The target was the endonuclease-reverse transcriptase of Zophobas morio.

Target sequence: MMLADVKKVVGDLVEENKRLRQEVELLKDEKSHGPCVLSDGKILEEVEERQFRSHNIIISNLPESQEESNEIKAADDRNKVVNLISATGIGETEILKTVRIGKISNKPRLIKVTLSSSVIVREIVTKYRTRNGIYVNRDLTKMQQDVAYKTGKEFKKRVNKGEKNISLKYYNGVPKIVTKNNH

Starting minibinder sequence: SDEELEALYETIVERLESNPDVSDEETEDVIEFFNPMAGLYLNGSEDEQKEAEEILLALYDLVIGN

Backbone model:
Amino acid sequence: MMLADVKKVVGDLVEENKRLRQEVELLKDEKSHGPCVLSDGKILEEVEERQFRSHNIIISNLPESQEESNEIKAADDRNKVVNLISATGIGETEILKTVRIGKISNKPRLIKVTLSSSVIVREIVTKYRTRNGIYVNRDLTKMQQDVAYKTGKEFKKRVNKGEKNISLKYYNGVPKIVTKNNH
Amino acid sequence: SDEELEALYETIVERLESNPDVSDEETEDVIEFFNPMAGLYLNGSEDEQKEAEEILLALYDLVIGN
């Protein structure tokens, strides 16, 4: 790349950046004088929530005990979870808490499992392979779930249009559609 | 159905893991994507269940078509 080409690209970007900044300032003056503190507060809440949830996995479709006692049902759930994740090399001592989420229904409720660290969660998620229709996932925030769902819809749209040279890749816990470099 | 979901999962994973041109990281990323969609299929609203099924079928078509 010649130096003159770099200077032109940088110059064009600087001018576009200046124009965009001016447009943003006009929109700010028109709409609101609200403090940035509220926006920063929401970002901090999301970061804290992601940190908290990074210690959890969500297990889907794990059969529930039909026992009447909640103590017996909870012990059964814990034993099943220990057995399920043992295939990943993770021992029972790493499991801090196991709880069913939601109202009783005709389908097994989700189980939230709290683990000793986010490193353990990553090992489980990457090593676990679904057997008997029991799925293990990260405990995603609402924002993370929305991004994954939106990305899935776009992925479907592109595949249905006939695109074949695409795949999915995760960046900082967020899926993105990428082009395969296959020459 | 739950059986169809399991069949999709098993077929996708087997194809990816048996393909020497697919890295472990690529396989893990596909599985990490599959799992949230499977969760929506199993436990989402009626609209989310239908959409998740269509997304997973598109993933199947892409993986098997390679």

Every structure and outcome here came from computational prediction, and none was measured in a laboratory.

## Trial 1: positions 10 and 39

With E to Q at position 10 and G to S at position 39, the binder's estimated affinity was close to that of the incumbent, the starting design. Neither position had made steady contact before. Q10 hydrogen-bonded to the backbone of target T130, and S39 grazed target S60 and N137, but binder F33 lost its backbone hydrogen bond to target Y170. Neither replacement was kept.

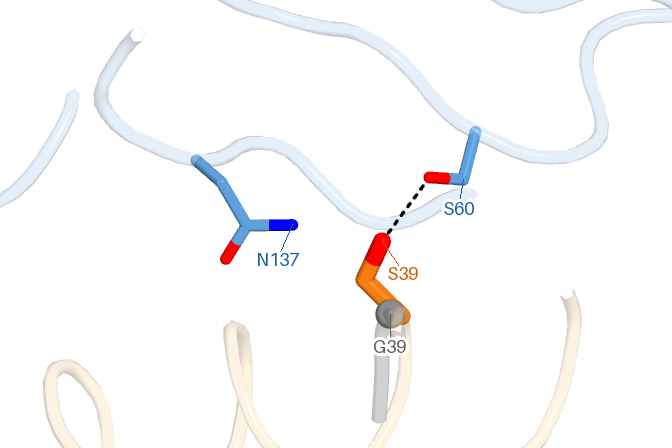
G to S at binder position 39 beside target S60 and N137, with the old side chain gray, the new one orange and target residues blue. Dashes in these pictures mark polar contacts in a single prediction; only those that persist from model to model count as bonds in the text.

## Trial 2: positions 31 and 39

Against the incumbent, I to L at position 31 with G to P at position 39 likely lost on binding. L31 only brushed target R129, where isoleucine had packed. P39 met target N137, while binder P36 lost that contact. Proline may have strained the second helix, although its effect was not isolated.

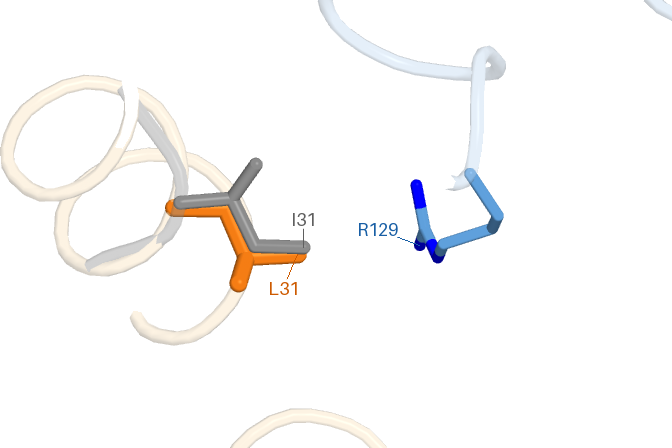
I to L at binder position 31, with target R129.

## Trial 3: positions 47 and 54

The verdict on D to Q at position 47 with E to V at position 54 was poorer predicted binding. Position 47 remained marginal to target Y149. V54 exchanged a salt bridge with target K156 for packing, and binder I55 lost contact with that lysine. Valine's poor fit to helices may have contributed, but neither replacement was tested alone.

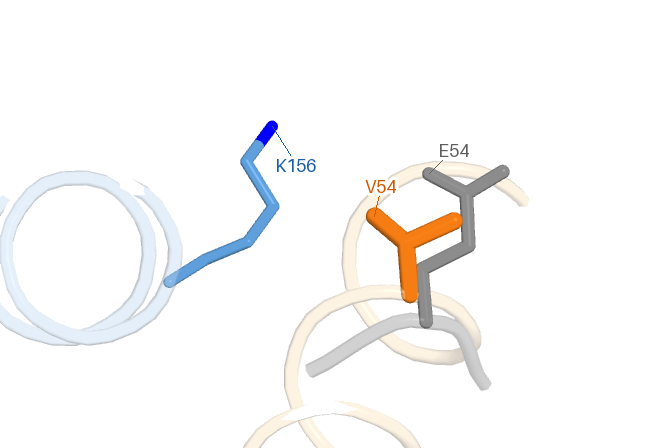
E to V at binder position 54, with target K156.

## Trial 4: position 48

E to R at position 48 registered no change in predicted binding from the incumbent. Glutamate had scarcely reached target Y149. Arginine packed against it and formed a salt bridge with target D146, but also approached the positive target K142, so attraction and repulsion may have cancelled.

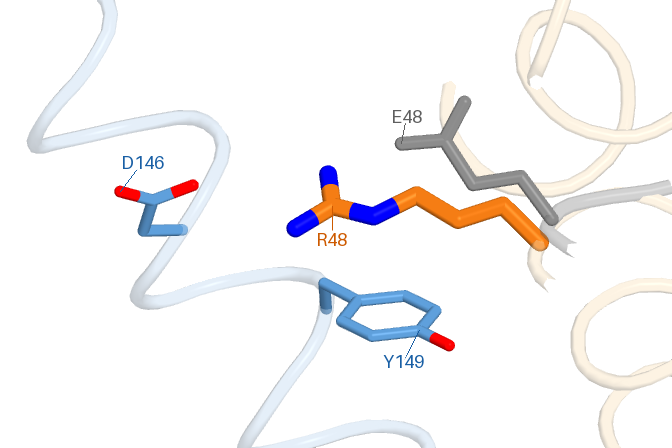
E to R at binder position 48, with target D146 and Y149.

## Trial 5: position 62

According to the prediction, L to Y at position 62 left binding no different from the incumbent's. Like leucine, tyrosine packed against target F155, V159 and I166. It gave up target K164 and hydrogen-bonded to the I166 backbone, apparently an even exchange.

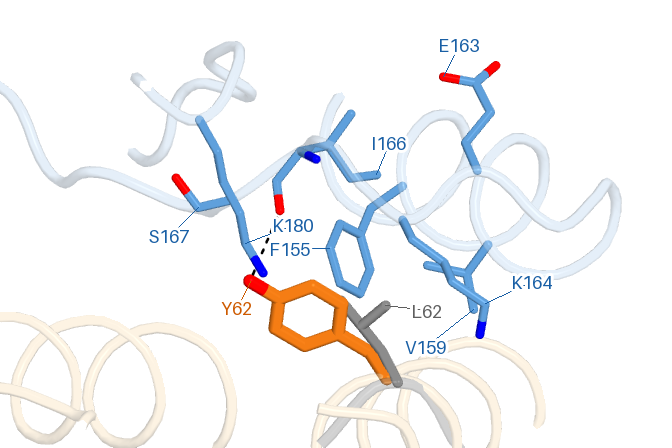
L to Y at binder position 62, with target residues including F155, V159 and I166.

## Trial 6: positions 32 and 62

With E to S at position 32 and L to W at position 62, binding was expected to stay level with the incumbent's. S32 still touched target Y170, but lost the backbone hydrogen bond to it and the salt bridge to target R138. W62 behaved much as tyrosine had, additionally reaching target S167. The hydrophobic patch there seemed to accept larger rings without clearly rewarding them.

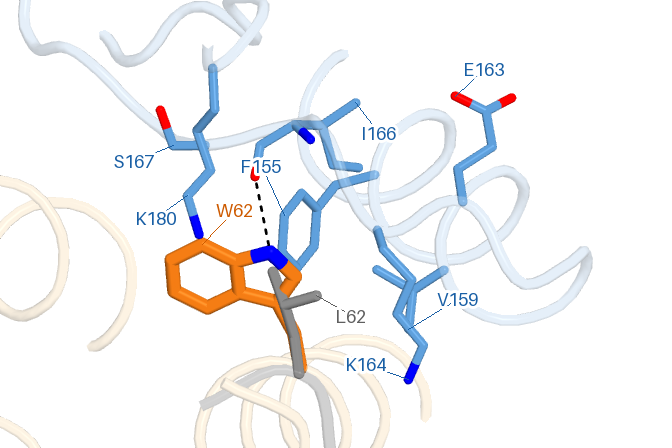
L to W at binder position 62, with target residues including F155, V159, I166 and S167.

## Trial 7: position 2

D to L at position 2 gave an estimated affinity below the incumbent's. Both side chains merely grazed target N61, so local contacts did not explain the decline. Aspartate often stabilizes the start of a helix, and losing that support was one possible cause.

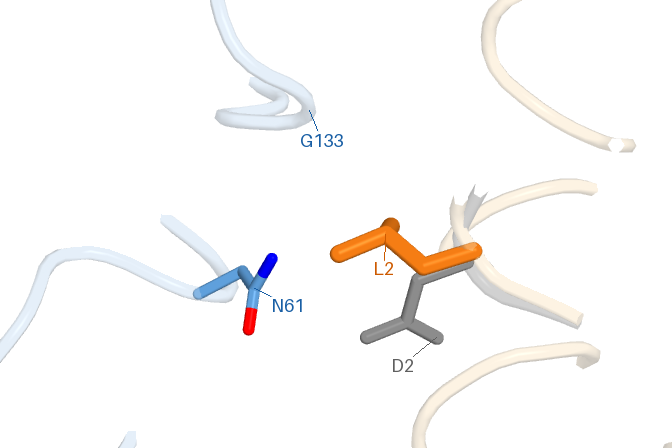
D to L at binder position 2, with target N61 and G133.

## Trial 8: position 54

Against the incumbent, E to F at position 54 likely tied on binding. The salt bridge to target K156 disappeared, and the ring hardly touched the lysine. This suggested that the bridge was dispensable, and that its loss alone did not explain trial 3.

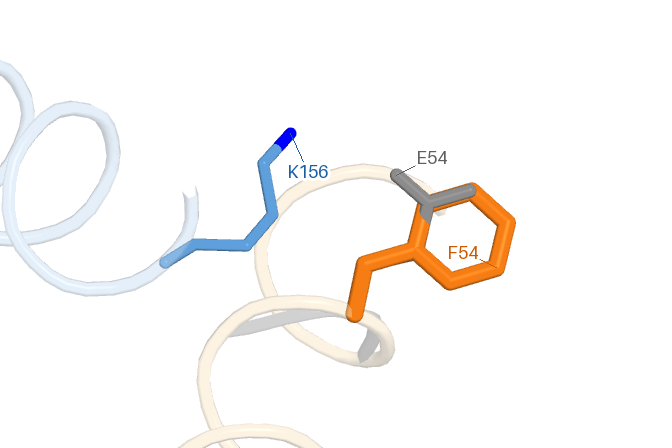
E to F at binder position 54, with target K156.

## Trial 9: position 32

The result for E to H at position 32 was essentially unaffected predicted binding. Histidine packed against target V125 and Y170, giving up the salt bridge to target R138 and the backbone bond to Y170. As in trial 6, that charge pair appeared replaceable.

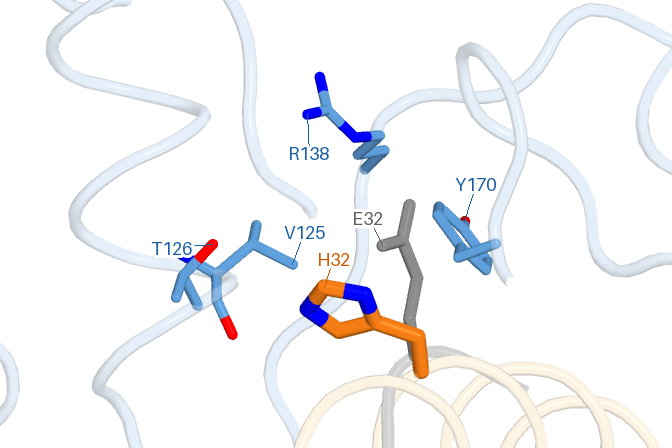
E to H at binder position 32, with target V125, T126, R138 and Y170.

## Trial 10: positions 6 and 33

E to L at position 6 with F to V at position 33 marked a large predicted regression from the incumbent. L6 lost glutamate's hydrogen bond to the backbone of target N132. F33 had packed against target G152, L168 and Y170, whereas the shorter valine reached only L168 and P175, and the backbone bonds from binder positions 32 and 33 to Y170 vanished. An underfilled hydrophobic site was a plausible cause, though position 6 could have shared responsibility.

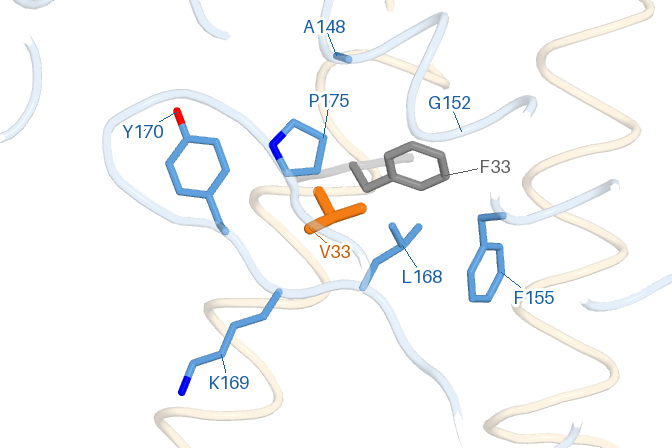
F to V at binder position 33, with target residues including G152, L168, Y170 and P175.

## Trial 11: positions 5 and 37

According to the prediction, the variant with L to I at position 5 and M to F at position 37 bound better than the incumbent. I5 touched target Y135 less than leucine had. In the second helix, M37 had rested on target A148, whereas F37 lay against target Y149 and G152, and binder F33 gained contact with target F155. Glycine leaves room on a helix surface for a flat ring, making F37 the likelier contributor, though it was not isolated. Both replacements were carried forward in the new incumbent.

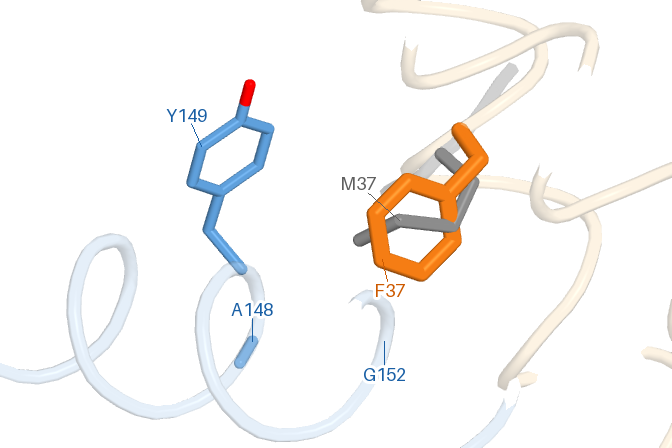
M to F at binder position 37, with target A148, Y149 and G152.

## Trial 12: position 29

After D to N at position 29, binding was expected to match the incumbent's. Aspartate had lightly touched target L168, K169 and Y170. Asparagine packed against L168 and hydrogen-bonded to its backbone, an apparently neutral trade that was not kept.

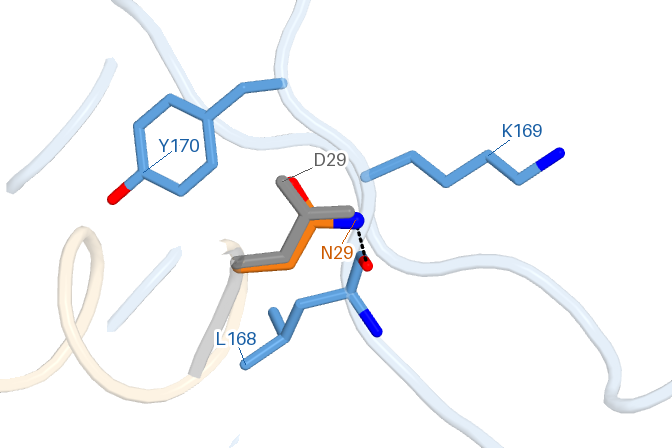
D to N at binder position 29, with target L168, K169 and Y170.

## Trial 13: positions 39 and 66

For G to M at position 39 with N to Q at position 66, estimated affinity was close to the incumbent's. Glycine had only skimmed target S60, while methionine reached target I58, L110 and N137. Q66, at the binder's end, lost faint contacts with target K164 and K180. The added packing brought the pair no evident benefit.

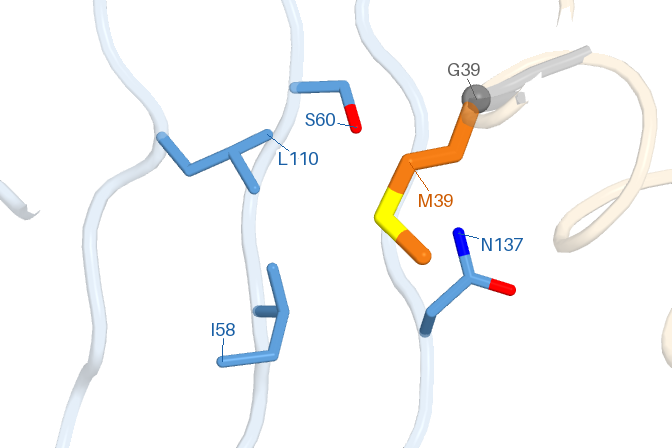
G to M at binder position 39, with target I58, S60, L110 and N137.

## Trial 14: positions 55 and 59

Against the incumbent, I to E at position 55 with L to M at position 59 likely lost heavily on binding. In the third helix, I55 had packed against target G152, K153 and K156, and L59 against target F155. The variant could not be placed reliably on the target, so its contacts were unknown. Putting a charge into a nonpolar contact might have been costly, but the replacements were not separated.

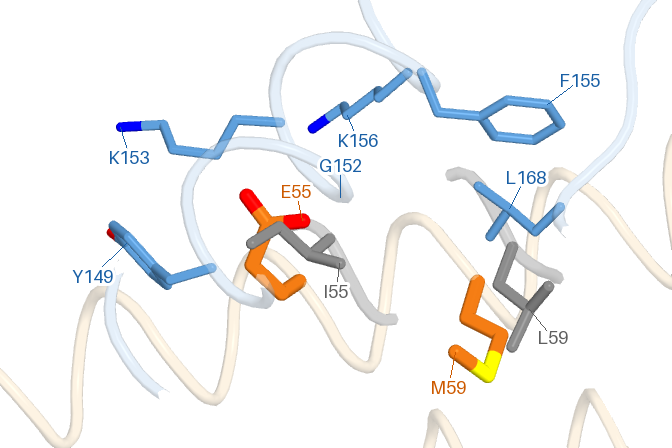
I to E at binder position 55 and L to M at position 59, with target residues including G152, K153, F155 and K156.

## Trial 15: positions 35 and 43

The outcome of N to L at position 35 with N to R at position 43 was poorer predicted binding. L35 packed against target V125 but lost the backbone hydrogen bond to target N137. R43 turned glancing contacts into hydrogen bonds with target N61 and the P108 backbone, and packed against target L110. Binder Y9 and I31 lost their holds on target T130 and R129 respectively, suggesting that the new contacts came with a less favorable seating.

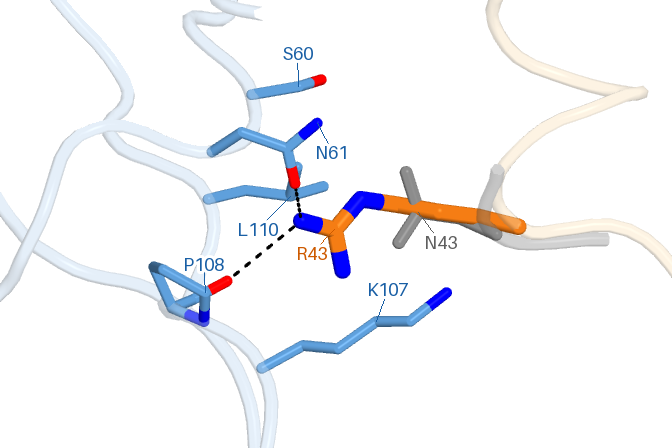
N to R at binder position 43, with target S60, N61, K107, P108 and L110.

## Trial 16: position 36

P to F at position 36 counted as a predicted improvement on the incumbent. Proline had packed against target N137. Phenylalanine formed a backbone hydrogen bond with that residue and extended to target L140, Q145 and A148, while binder E26 gained polar contacts with target S167 and K180. The gain probably reflected the ring covering more surface, perhaps helped by relief of proline's backbone constraint. This variant became the incumbent.

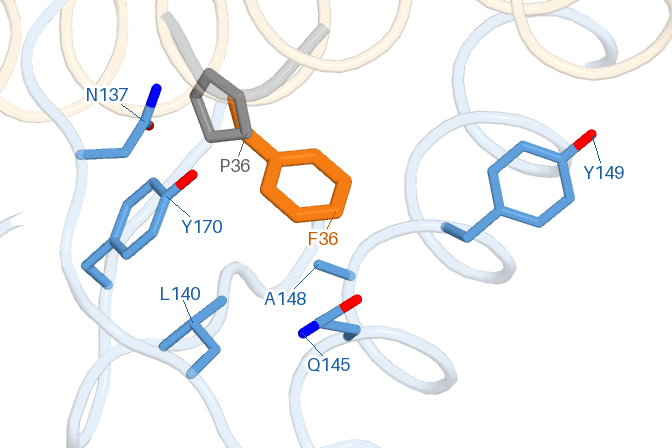
P to F at binder position 36, with target residues including N137, L140, Q145 and A148.

## Trial 17: position 58

According to the prediction, A to L at position 58 left binding no different from the incumbent's. Both residues packed against target K156 and V159, while binder L62 lost V159 in the variant. The extra bulk seemed only to redistribute contact.

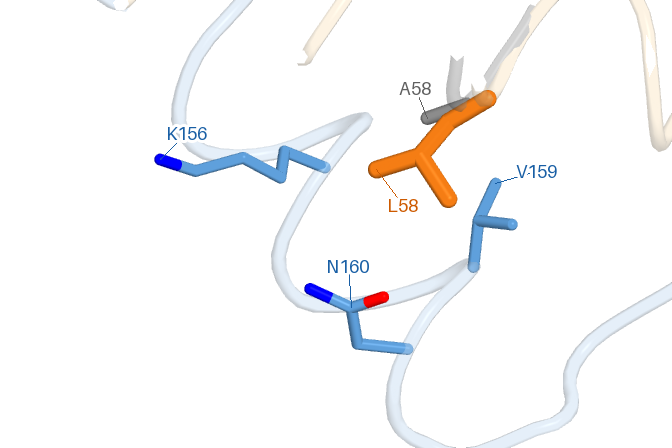
A to L at binder position 58, with target K156, V159 and N160.

## Trial 18: positions 31 and 55

With I to L at position 31 and I to V at position 55, binding was expected to remain level with the incumbent's. L31 preserved packing against target R129, casting more suspicion on the proline in trial 2. V55 lost target K153 but retained G152 and K156, so a smaller nonpolar residue appeared adequate. Neither replacement was kept.

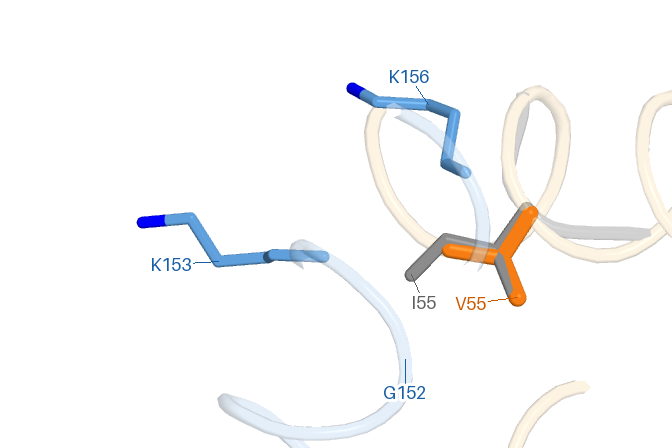
I to V at binder position 55, with target G152, K153 and K156.

## What the predictions favored

The best design came from trial 16 and carried L to I at position 5, P to F at position 36 and M to F at position 37. It was predicted to bind far better than the start, with a confidently modelled interface.

Final sequence: SDEEIEALYETIVERLESNPDVSDEETEDVIEFFNFFAGLYLNGSEDEQKEAEEILLALYDLVIGN

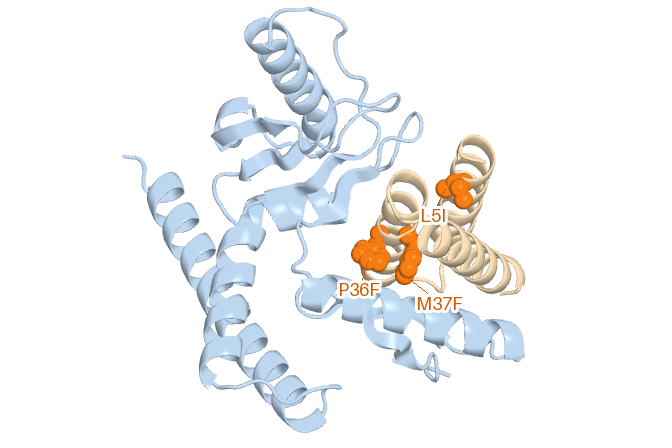
The final complex, with the target pale blue, the binder pale orange and side chains differing from the start as orange spheres.

The predictions favored aromatic side chains on the binder's second helix: F33 against target G152, F155, L168, Y170 and P175; F36 against L140, Q145 and A148; and F37 against Y149 and G152. Only F36 was credited by a single replacement. Nonpolar residues at binder positions 55, 59 and 62 extended this contact along the target helix, with valine tolerated at 55 and larger rings at 62. On the other flank, binder Y9 and I31 met target R129, and F34, A38 and L42 met target Y135.

Salt bridges from binder positions 32 and 54 seemed optional, and extra bulk at 39 or 58 brought no predicted gain. The predictions argued against leucine at position 2 and, on the evidence of paired replacements only, against proline at 39, valine at 54, leucine at 35 with arginine at 43, and especially a small residue at 33 or a charge at 55.